# An antibody Fv against a putative LuxR family transcriptional regulator from Actinomycetes

Target sequence: MSASVGSGMHSAPGGGERMHPRVPLTSREVEVLRTWLLTDSKSVAASRLVISVGTVNTHLARIRTKYADAGRPARTKASLVARAIQDGLISLDEL

Starting heavy and light chains, each numbered sequentially: VH: QVQLQQSGPRLVRPSQTLSLTCAISGDSIDRLKYAWSWIRQSPSRGLEWLGRTILARRILNYYAVSVKSRITVNPDTSRNQFTLQLNSVTPEDTALYYCAREPRVSVSDDFIDYWGQGTLVTVSS VL: QSALTQPASVSGSPGQSITISCTGTSSDIGGYNYVSWYQQHPDKAPKVLLYDVSKRRSGVSSRFSGSKSGNTASLTISGLQAEDQADYHCSSNLGKKYMVFGGGTKLTVL

The predicted pose of the binder on its target:
């Protein structure tokens, strides 16, 4: 089944994305964030990442600090999802 | 270092199903940083991207329009591999088949960073 | 998905610069910056040189550069060397879901 709409990046001409202060996440932080947002629990996320739940929490705390430092706080999973979509780190099709 | 090891038959008769397997070592197929794809190459058509699978909250598959009615890509997380099935093959499906890894730095996949060794599949009576 | 058009062959002498074109439509090359270039030596899998039009993959010589104007992307190889003799393929990621390749260009170093 092909996706007809639902990529987090809009393919239309004109580049309508607004520029937000970019948050300097490392490649590993992006992977942890994506895995957390695309799974149902931290234990499942930890298992897929082959790390401890404690390590997942450490990464998420650092990620949230980076967002807050950029003036874009993300204290809940819902607000993290919103930030990740804004930044093109996940798409609605993946949720 | 990641390695993509291909296996499968090299001769397939017309109207049958071409089936290839790509085993992944040095990485995990359900790592959400990557998508996994099949590409083929022939003298007459050059490189041809066939499709990709993404293991998100659900399996997302995208297939090239030219093969969409005949292709299936199946990930297998327990064996850390993914397969290509191409139904109803004709001699025009004769090609060198590659499996590949596509990084997902953003919500799109914009290049192929690792390729399997390639499997030449001949479709002939 | 529209095929991307590349010249079948191009040649140059050592030390020269050459350019390989990749022409599509407003639906691919013209509409998006998801252009990649691959080098393929005989009997080897392709290897990515550039992505996102002009970004060089780590370890790729600065002699390789990329650009885009309208519906045409270009790969330029400066200071041509014998080892550059290979096939070169462009690709475009259409709408970030589908990928298409050009027909390929055989580069001969004279």
């Amino acid at each position: 089944m092909s996706a007809s709409v639902g990529s987090g990046m809009h393919s239309a001409p004109g580049g309508g994305e607004r520029m937000h202060p970019r948050v300097p996440l490392t490649s590993r932080e992006v992977e942890v964030l994506r895995t957390w947002l695309l799974t149902d629990s931290k234990s499942v996320a930890a298992s897929r990442l082959v790390i401890s739940v404690g390590t997942v929490n450490t990464h998420l705390a650092r990620i949230r600090t980076k967002y807050a430092d950029a003036g874009r706080p993300a204290r809940t999973k819902a607000s993290l999802v919103a930030r990740a979509i804004q930044d093109g780190l996940i798409s609605l099709d993946e949720l | 270092q990641v390695q993509l090891q291909q296996s499968g038959p090299r001769l397939v008769r017309p109207s049958q199903t071409l089936s290839l397997t790509c085993a992944i070592s040095g990485d995990s197929i359900d790592r959400l940083k990557y998508a996994w794809s099949w590409i083929r190459q022939s003298p007459s058509r050059g490189l041809e991207w066939l499709g990709r699978t993404i293991l998100a909250r659900r399996i997302l598959n995208y297939y090239a329009v030219s093969v969409k009615s005949r292709i299936t890509v199946n990930p297998d997380t327990s064996r850390n591999q993914f397969t290509l099935q191409l139904n109803s093959v004709t001699p025009e499906d004769t090609a060198l088949y590659y499996c590949a890894r596509e990084p997902r730095v953003s919500v799109s996949d914009d290049f192929i960073d690792y390729w399997g060794q390639g499997t030449l599949v001949t479709v002939s009576s | 998905q529209s095929a991307l058009t590349q010249p079948a062959s191009v040649s140059g002498s050592p030390g020269q610069s050459i350019t390989i074109s990749c022409t599509g439509t407003s639906s691919d090359i013209g509409g998006y910056n998801y252009v990649s270039w691959y080098q393929q030596h005989p009997d080897k899998a392709p290897k990515v040189l550039l992505y996102d039009v002009s970004k060089r993959r780590s370890g790729v010589s600065s002699r390789f550069s990329g650009s885009k104007s309208g519906n045409t992307a270009s790969l330029t190889i400066s200071g041509l060397q014998a080892e550059d003799q290979a096939d070169y393929h462009c690709s475009s990621n259409l709408g970030k879901k589908y990928m298409v390749f050009g027909g390929g260009t055989k580069l001969t170093v004279l």

All structures and binding effects described here are computed predictions, not measurements.

## The first heavy loop

Is a colleague right to suspect that heavy K33->H weakens binding? No, predicted binding is comparable, and the starting design remains the current lead. The lysine has no stable target contact, whereas histidine, in a shifted pose, rests against target E31 and hydrogen-bonds to it. An extra contact need not bring a net gain.

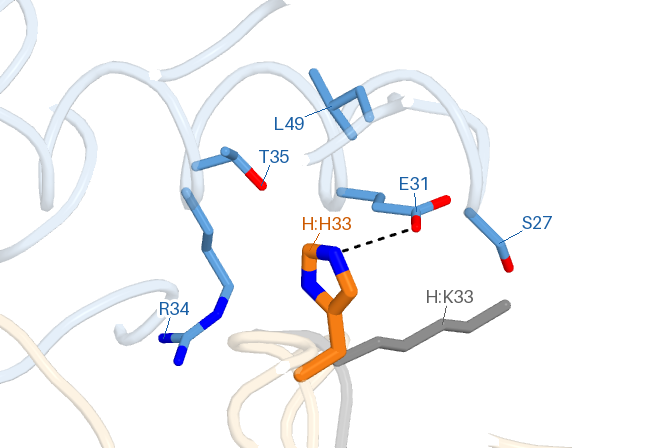
Heavy K33->H near target E31 and R34, with the old side chain gray, the new one orange and target residues blue. Throughout, dashed lines are the polar contacts of just the one model drawn; the description keeps to bonds found in a majority of the models.

Would the heavy L32->D mutant bind more weakly than the current lead, or more strongly? More weakly, by prediction. Leucine lies against target T35, L38 and R48, while the mutant cannot be placed reliably. Burying a carboxylate there probably costs more than the nearby arginine can repay.

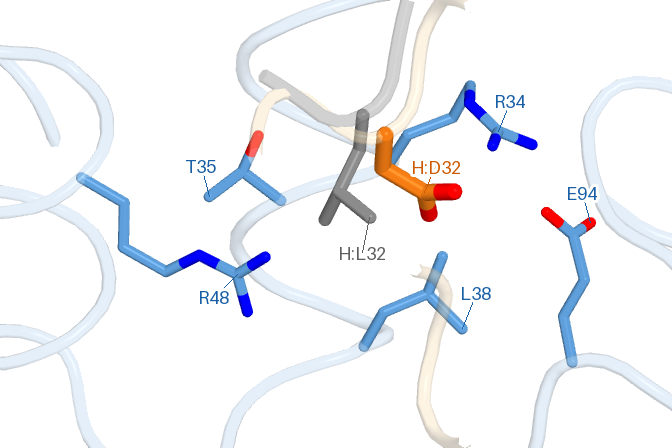
Heavy L32->D laid onto the earlier pose, beside target T35, L38 and R48.

What happens if we choose heavy L32->F? Predicted binding improves, and this mutant becomes the current lead. Phenylalanine keeps leucine's partners and reaches target T39, while its backbone hydrogen-bonds to target R34. The ring may cover this patch better, though the pose also moves: heavy K33 gains a salt bridge to target E31, and heavy D30 loses one to target R48.

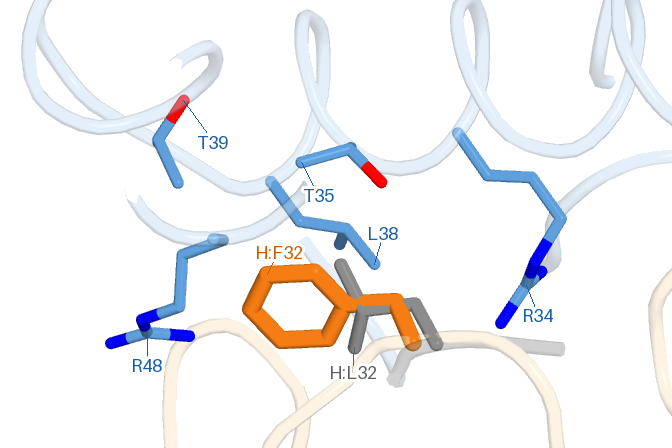
Heavy L32->F among target R34, T35, L38, T39 and R48.

## The second and third heavy loops

Is it true that heavy A56->M/R104->H binds more poorly than the current lead? Yes, the predicted loss is large. Heavy A56 sits against target L38 and E94, and heavy R104 forms a salt bridge with that glutamate. The mutant has no dependable pose. Crowding or loss of the bridge could be responsible, but the paired substitutions cannot be separated.

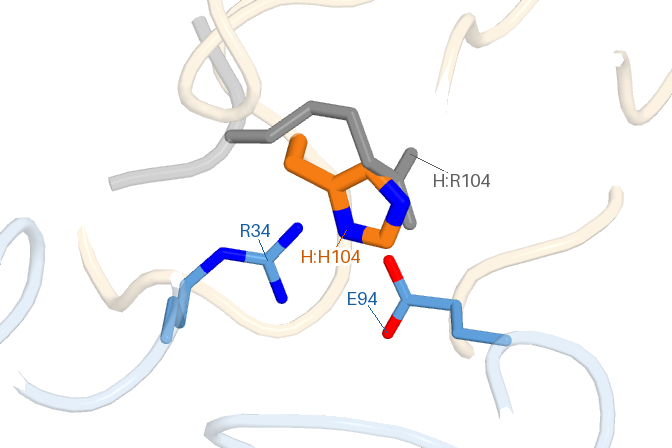
Heavy R104->H with target R34 and E94.

Would heavy L60->F weaken binding or strengthen it? It is expected to weaken it. Leucine touches target D93 and E94, but phenylalanine keeps only D93, and light K97 loses its salt bridge to that aspartate. The rigid ring seems to fit this acidic stretch less well.

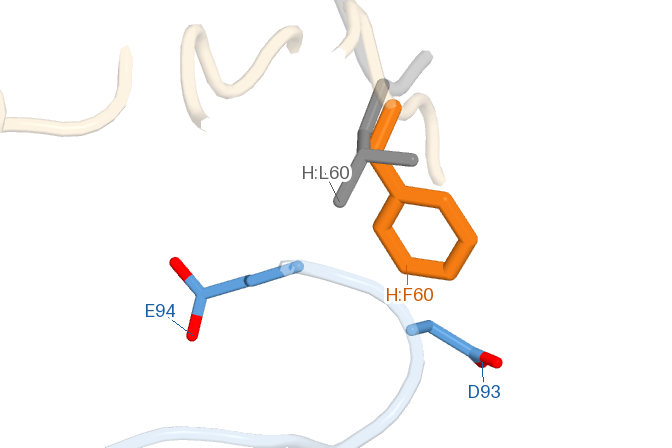
Heavy L60->F beside target D93 and E94.

What does heavy V105->K do to binding? Very little, in the prediction. Valine's contact with target E31 gives way to a lysine that only grazes target V30 and L89. A new backbone hydrogen bond between heavy V107 and target G88 may compensate.

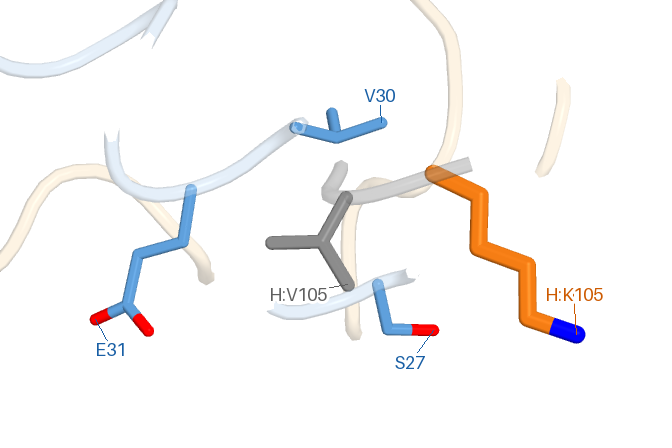
Heavy V105->K near target S27, V30 and E31.

Should we believe a colleague who expects heavy V105->L to bind less well? No, computed binding is similar, so valine stays. Leucine keeps target E31 and adds target S27, apparently without benefit.

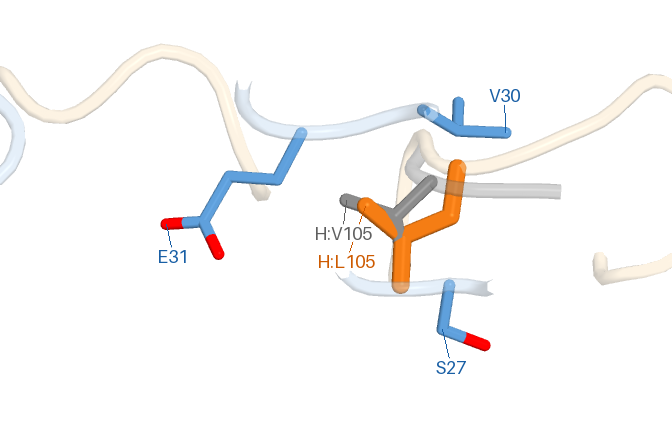
Heavy V105->L near target S27, V30 and E31.

## Beside target E31

Is heavy K33->I a weaker or a stronger binder than the current lead? Stronger, the prediction says, and the substitution is carried forward. Isoleucine still lies against target E31 but gives up lysine's salt bridge. Meanwhile heavy D30 regains its bridge to target R48, and heavy V105 leaves target E31. A compact nonpolar side chain may settle the loop better than a flexible, charged one.

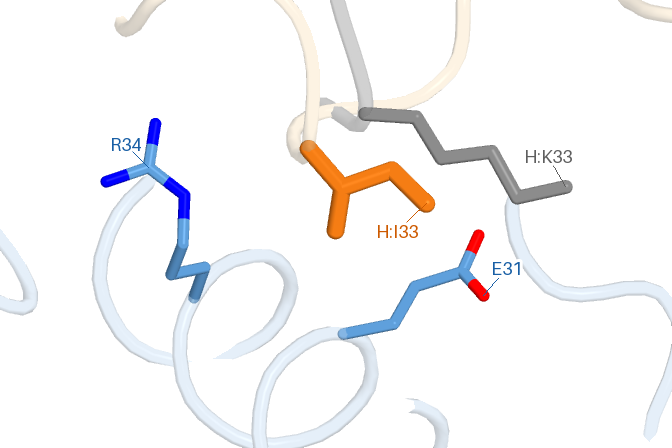
Heavy K33->I with target E31 and R34.

## Around target L38, D40 and E94

What follows from heavy A56->G? Modelled binding is roughly unchanged, and alanine stays. Its methyl group meets target L38 and E94, whereas glycine only brushes L38, and heavy R57 loses its backbone hydrogen bond with target E94. These contacts appear dispensable.

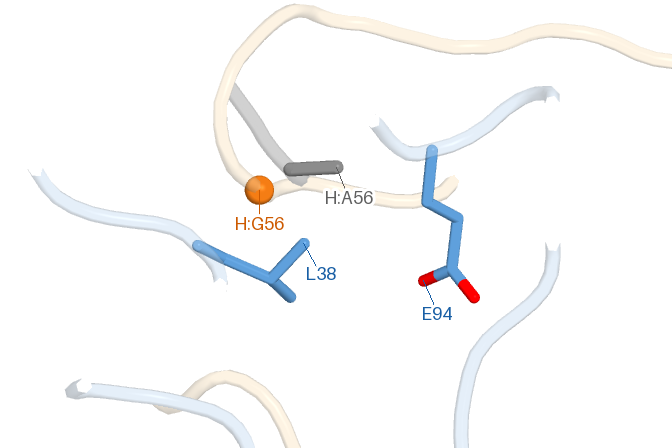
Heavy A56->G beside target L38 and E94.

Is it fair to suspect that heavy R57->H reduces binding? Yes, a reduction is predicted. Arginine contacts target L38, T39 and L95, hydrogen-bonds to the backbone of target T39 and E94, and forms a salt bridge with target D40. Histidine, in an altered pose, makes just a hydrogen bond to the backbone of target L38. It probably lacks both the reach and the charge.

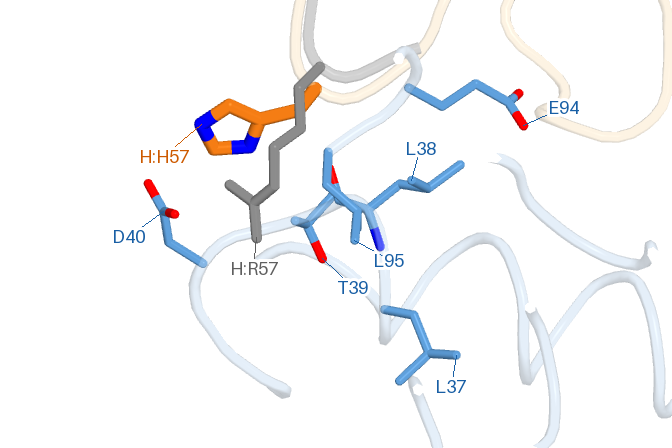
Heavy R57->H among target L38, T39, D40, E94 and L95.

Would heavy F32->W/R57->M bind more loosely or more tightly? Far more loosely, as computed. Tryptophan retains phenylalanine's contacts and adds target T39, but methionine touches only that threonine and cannot pair with target D40. The pose moves, and heavy A56 loses target L38 and E94. Losing arginine is a plausible cause, although tryptophan is not tested alone.

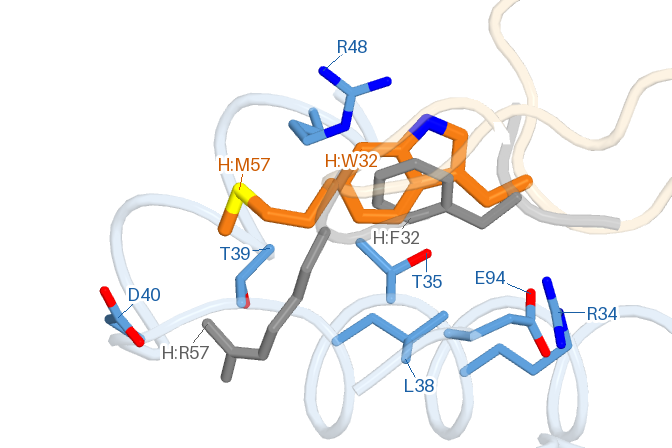
Heavy F32->W/R57->M with target T35, L38, T39, D40 and R48.

## The target's two ends

What if we go with heavy R58->Q/light N33->Y? Predicted binding stays about level, and neither substitution is kept. Glutamine preserves arginine's hydrogen bond to the backbone of target D93. Tyrosine reaches target A12, P13 and R18, where asparagine had no lasting contact. Any gain may be offset as heavy D30 loses its bridge to target R48 and heavy V105 leaves target S27.

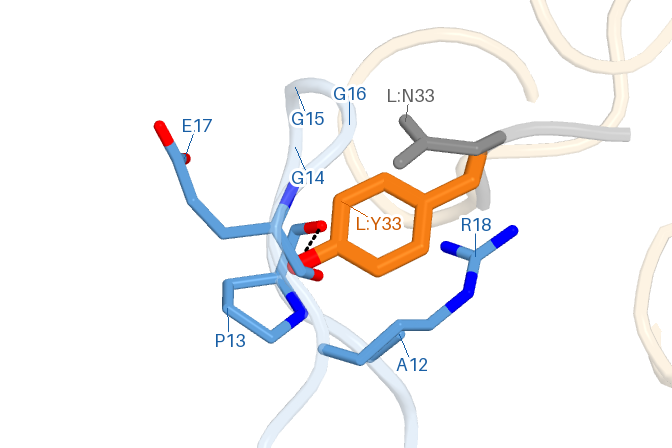
Light N33->Y near target A12, P13 and R18.

## The helical surface around target L38

Does heavy F32->L bind more poorly than the current lead, as a colleague might argue? No, the two are predicted to be comparable, and phenylalanine stays. Both residues contact target T35, L38 and R48 and hydrogen-bond through their backbone to target R34. The ring's earlier advantage thus seems to depend on its neighbour, then heavy K33 and now I33.

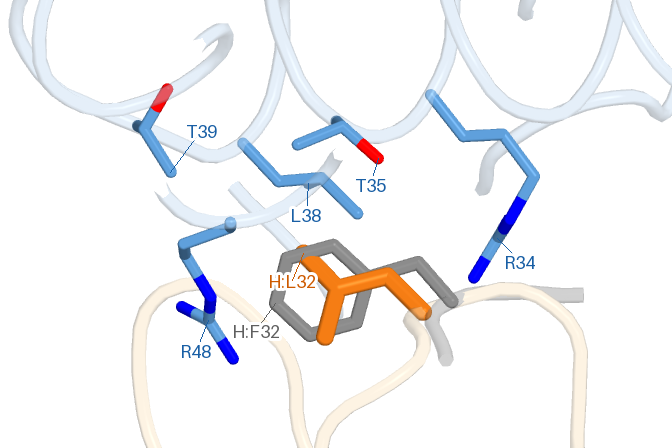
Heavy F32->L among target R34, T35, L38 and R48.

Would binding fall or rise with heavy A56->R? It is predicted to fall sharply. Alanine fits against target L38 and E94, while the mutant yields no trustworthy pose. Arginine could in principle pair with the glutamate, but there is probably too little room, which would also fit the earlier mutant carrying methionine here.

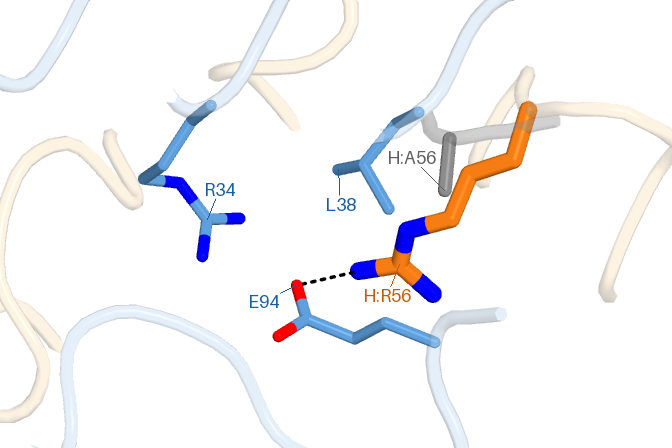
Heavy A56->R with target R34, L38 and E94.

How does binding respond to heavy F32->Q? It weakens in the model. Glutamine keeps the backbone hydrogen bond and lies against target R34, T35 and L38, but loses target R48. Heavy D30 also loses its hydrogen bond and salt bridge to that arginine. As with aspartate, a polar side chain seems ill suited here.

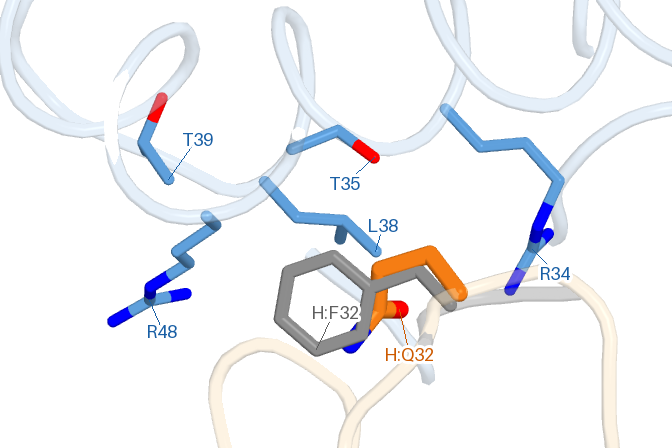
Heavy F32->Q among target R34, T35, L38 and R48.

## Along the target helix from S27 to L38

Is it true that heavy V105->A costs binding? No, the prediction is much the same, and valine remains. Both side chains touch target S27, despite a shift in pose. Together with lysine and leucine, alanine suggests a tolerant position.

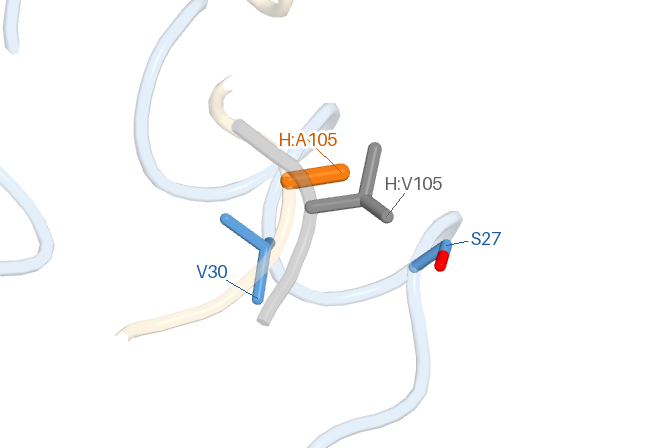
Heavy V105->A beside target S27 and V30.

Would heavy F32->L/light D28->N bind more weakly or more strongly? Probably neither: computed binding is about equal, and the current lead stands. The pose moves, but leucine again keeps phenylalanine's contacts, and light position 28 has no consistent target contact with either residue.

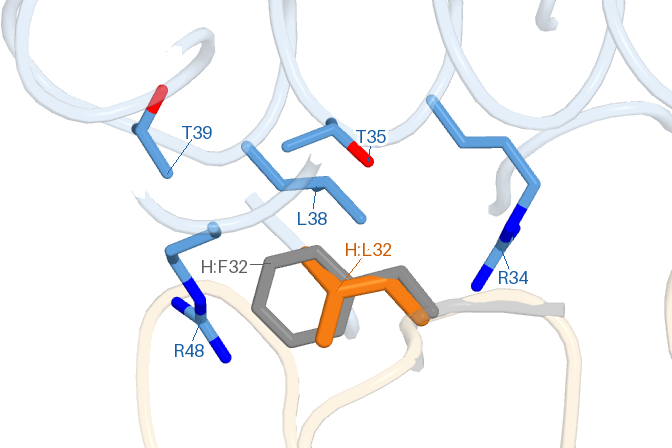
Heavy F32->L with target R34, T35, L38 and R48.

What happens with heavy R104->I/V107->T? Predicted binding improves, and both substitutions are kept. Arginine pairs with target E94 but sits close to the positive target R34; isoleucine gives up the bridge and rests against R34. Valine touches target D87, whereas threonine meets target T26, S27 and V30.

In the shifted pose, heavy I33 gains target S27 and V30, heavy V105 moves from target S27 to L89, and heavy D30 loses its bridge to target R48. Relief of charge repulsion and the new packing may both help, but neither substitution is tested alone.

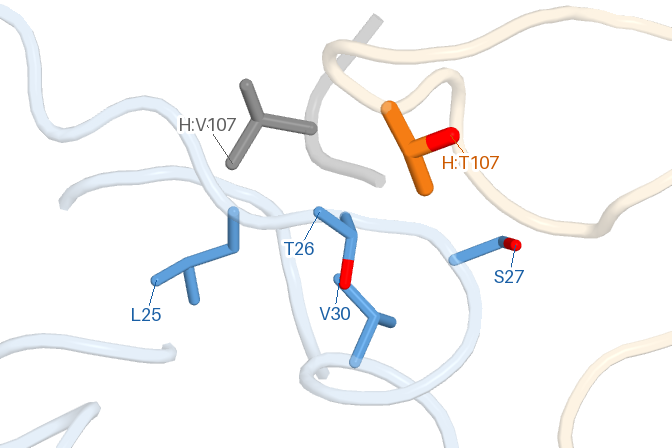
Heavy V107->T near target T26, S27 and V30, with the old binder laid onto the new pose.

## The whole interface

The best design carries heavy L32->F/K33->I/R104->I/V107->T. It is predicted to bind far better than the start, with a confidently modelled interface.

Its sequence: VH: QVQLQQSGPRLVRPSQTLSLTCAISGDSIDRFIYAWSWIRQSPSRGLEWLGRTILARRILNYYAVSVKSRITVNPDTSRNQFTLQLNSVTPEDTALYYCAREPIVSTSDDFIDYWGQGTLVTVSS VL: QSALTQPASVSGSPGQSITISCTGTSSDIGGYNYVSWYQQHPDKAPKVLLYDVSKRRSGVSSRFSGSKSGNTASLTISGLQAEDQADYHCSSNLGKKYMVFGGGTKLTVL

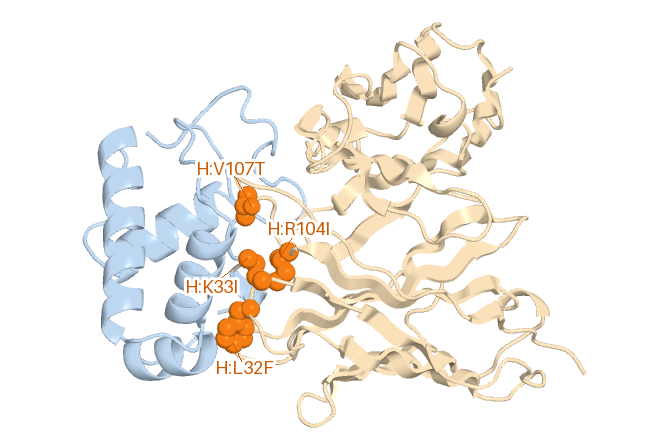
The final complex, with the target pale blue, the binder pale orange and side chains that differ from the start as orange spheres.

The predictions favor nonpolar side chains along the target helix: phenylalanine or leucine at heavy 32 against target T35, L38 and R48, and isoleucine at heavy 33 against target S27, V30 and E31. Heavy I104 and T107 are favored as a pair, with neighbouring heavy S108 and D109 contacting target P24 to S27.

They also favor a small residue at heavy 56, a long, positive arginine at heavy 57 reaching target D40, and leucine at heavy 60 against target D93 and E94. Salt bridges from heavy R31 to target E31 and light K97 to target D93 appear in the model, though neither binder residue is varied. Heavy 105 accepts several kinds of side chain.

The predictions argue against aspartate or glutamine at heavy 32, bulk at heavy 56, replacing heavy R57, and phenylalanine at heavy 60.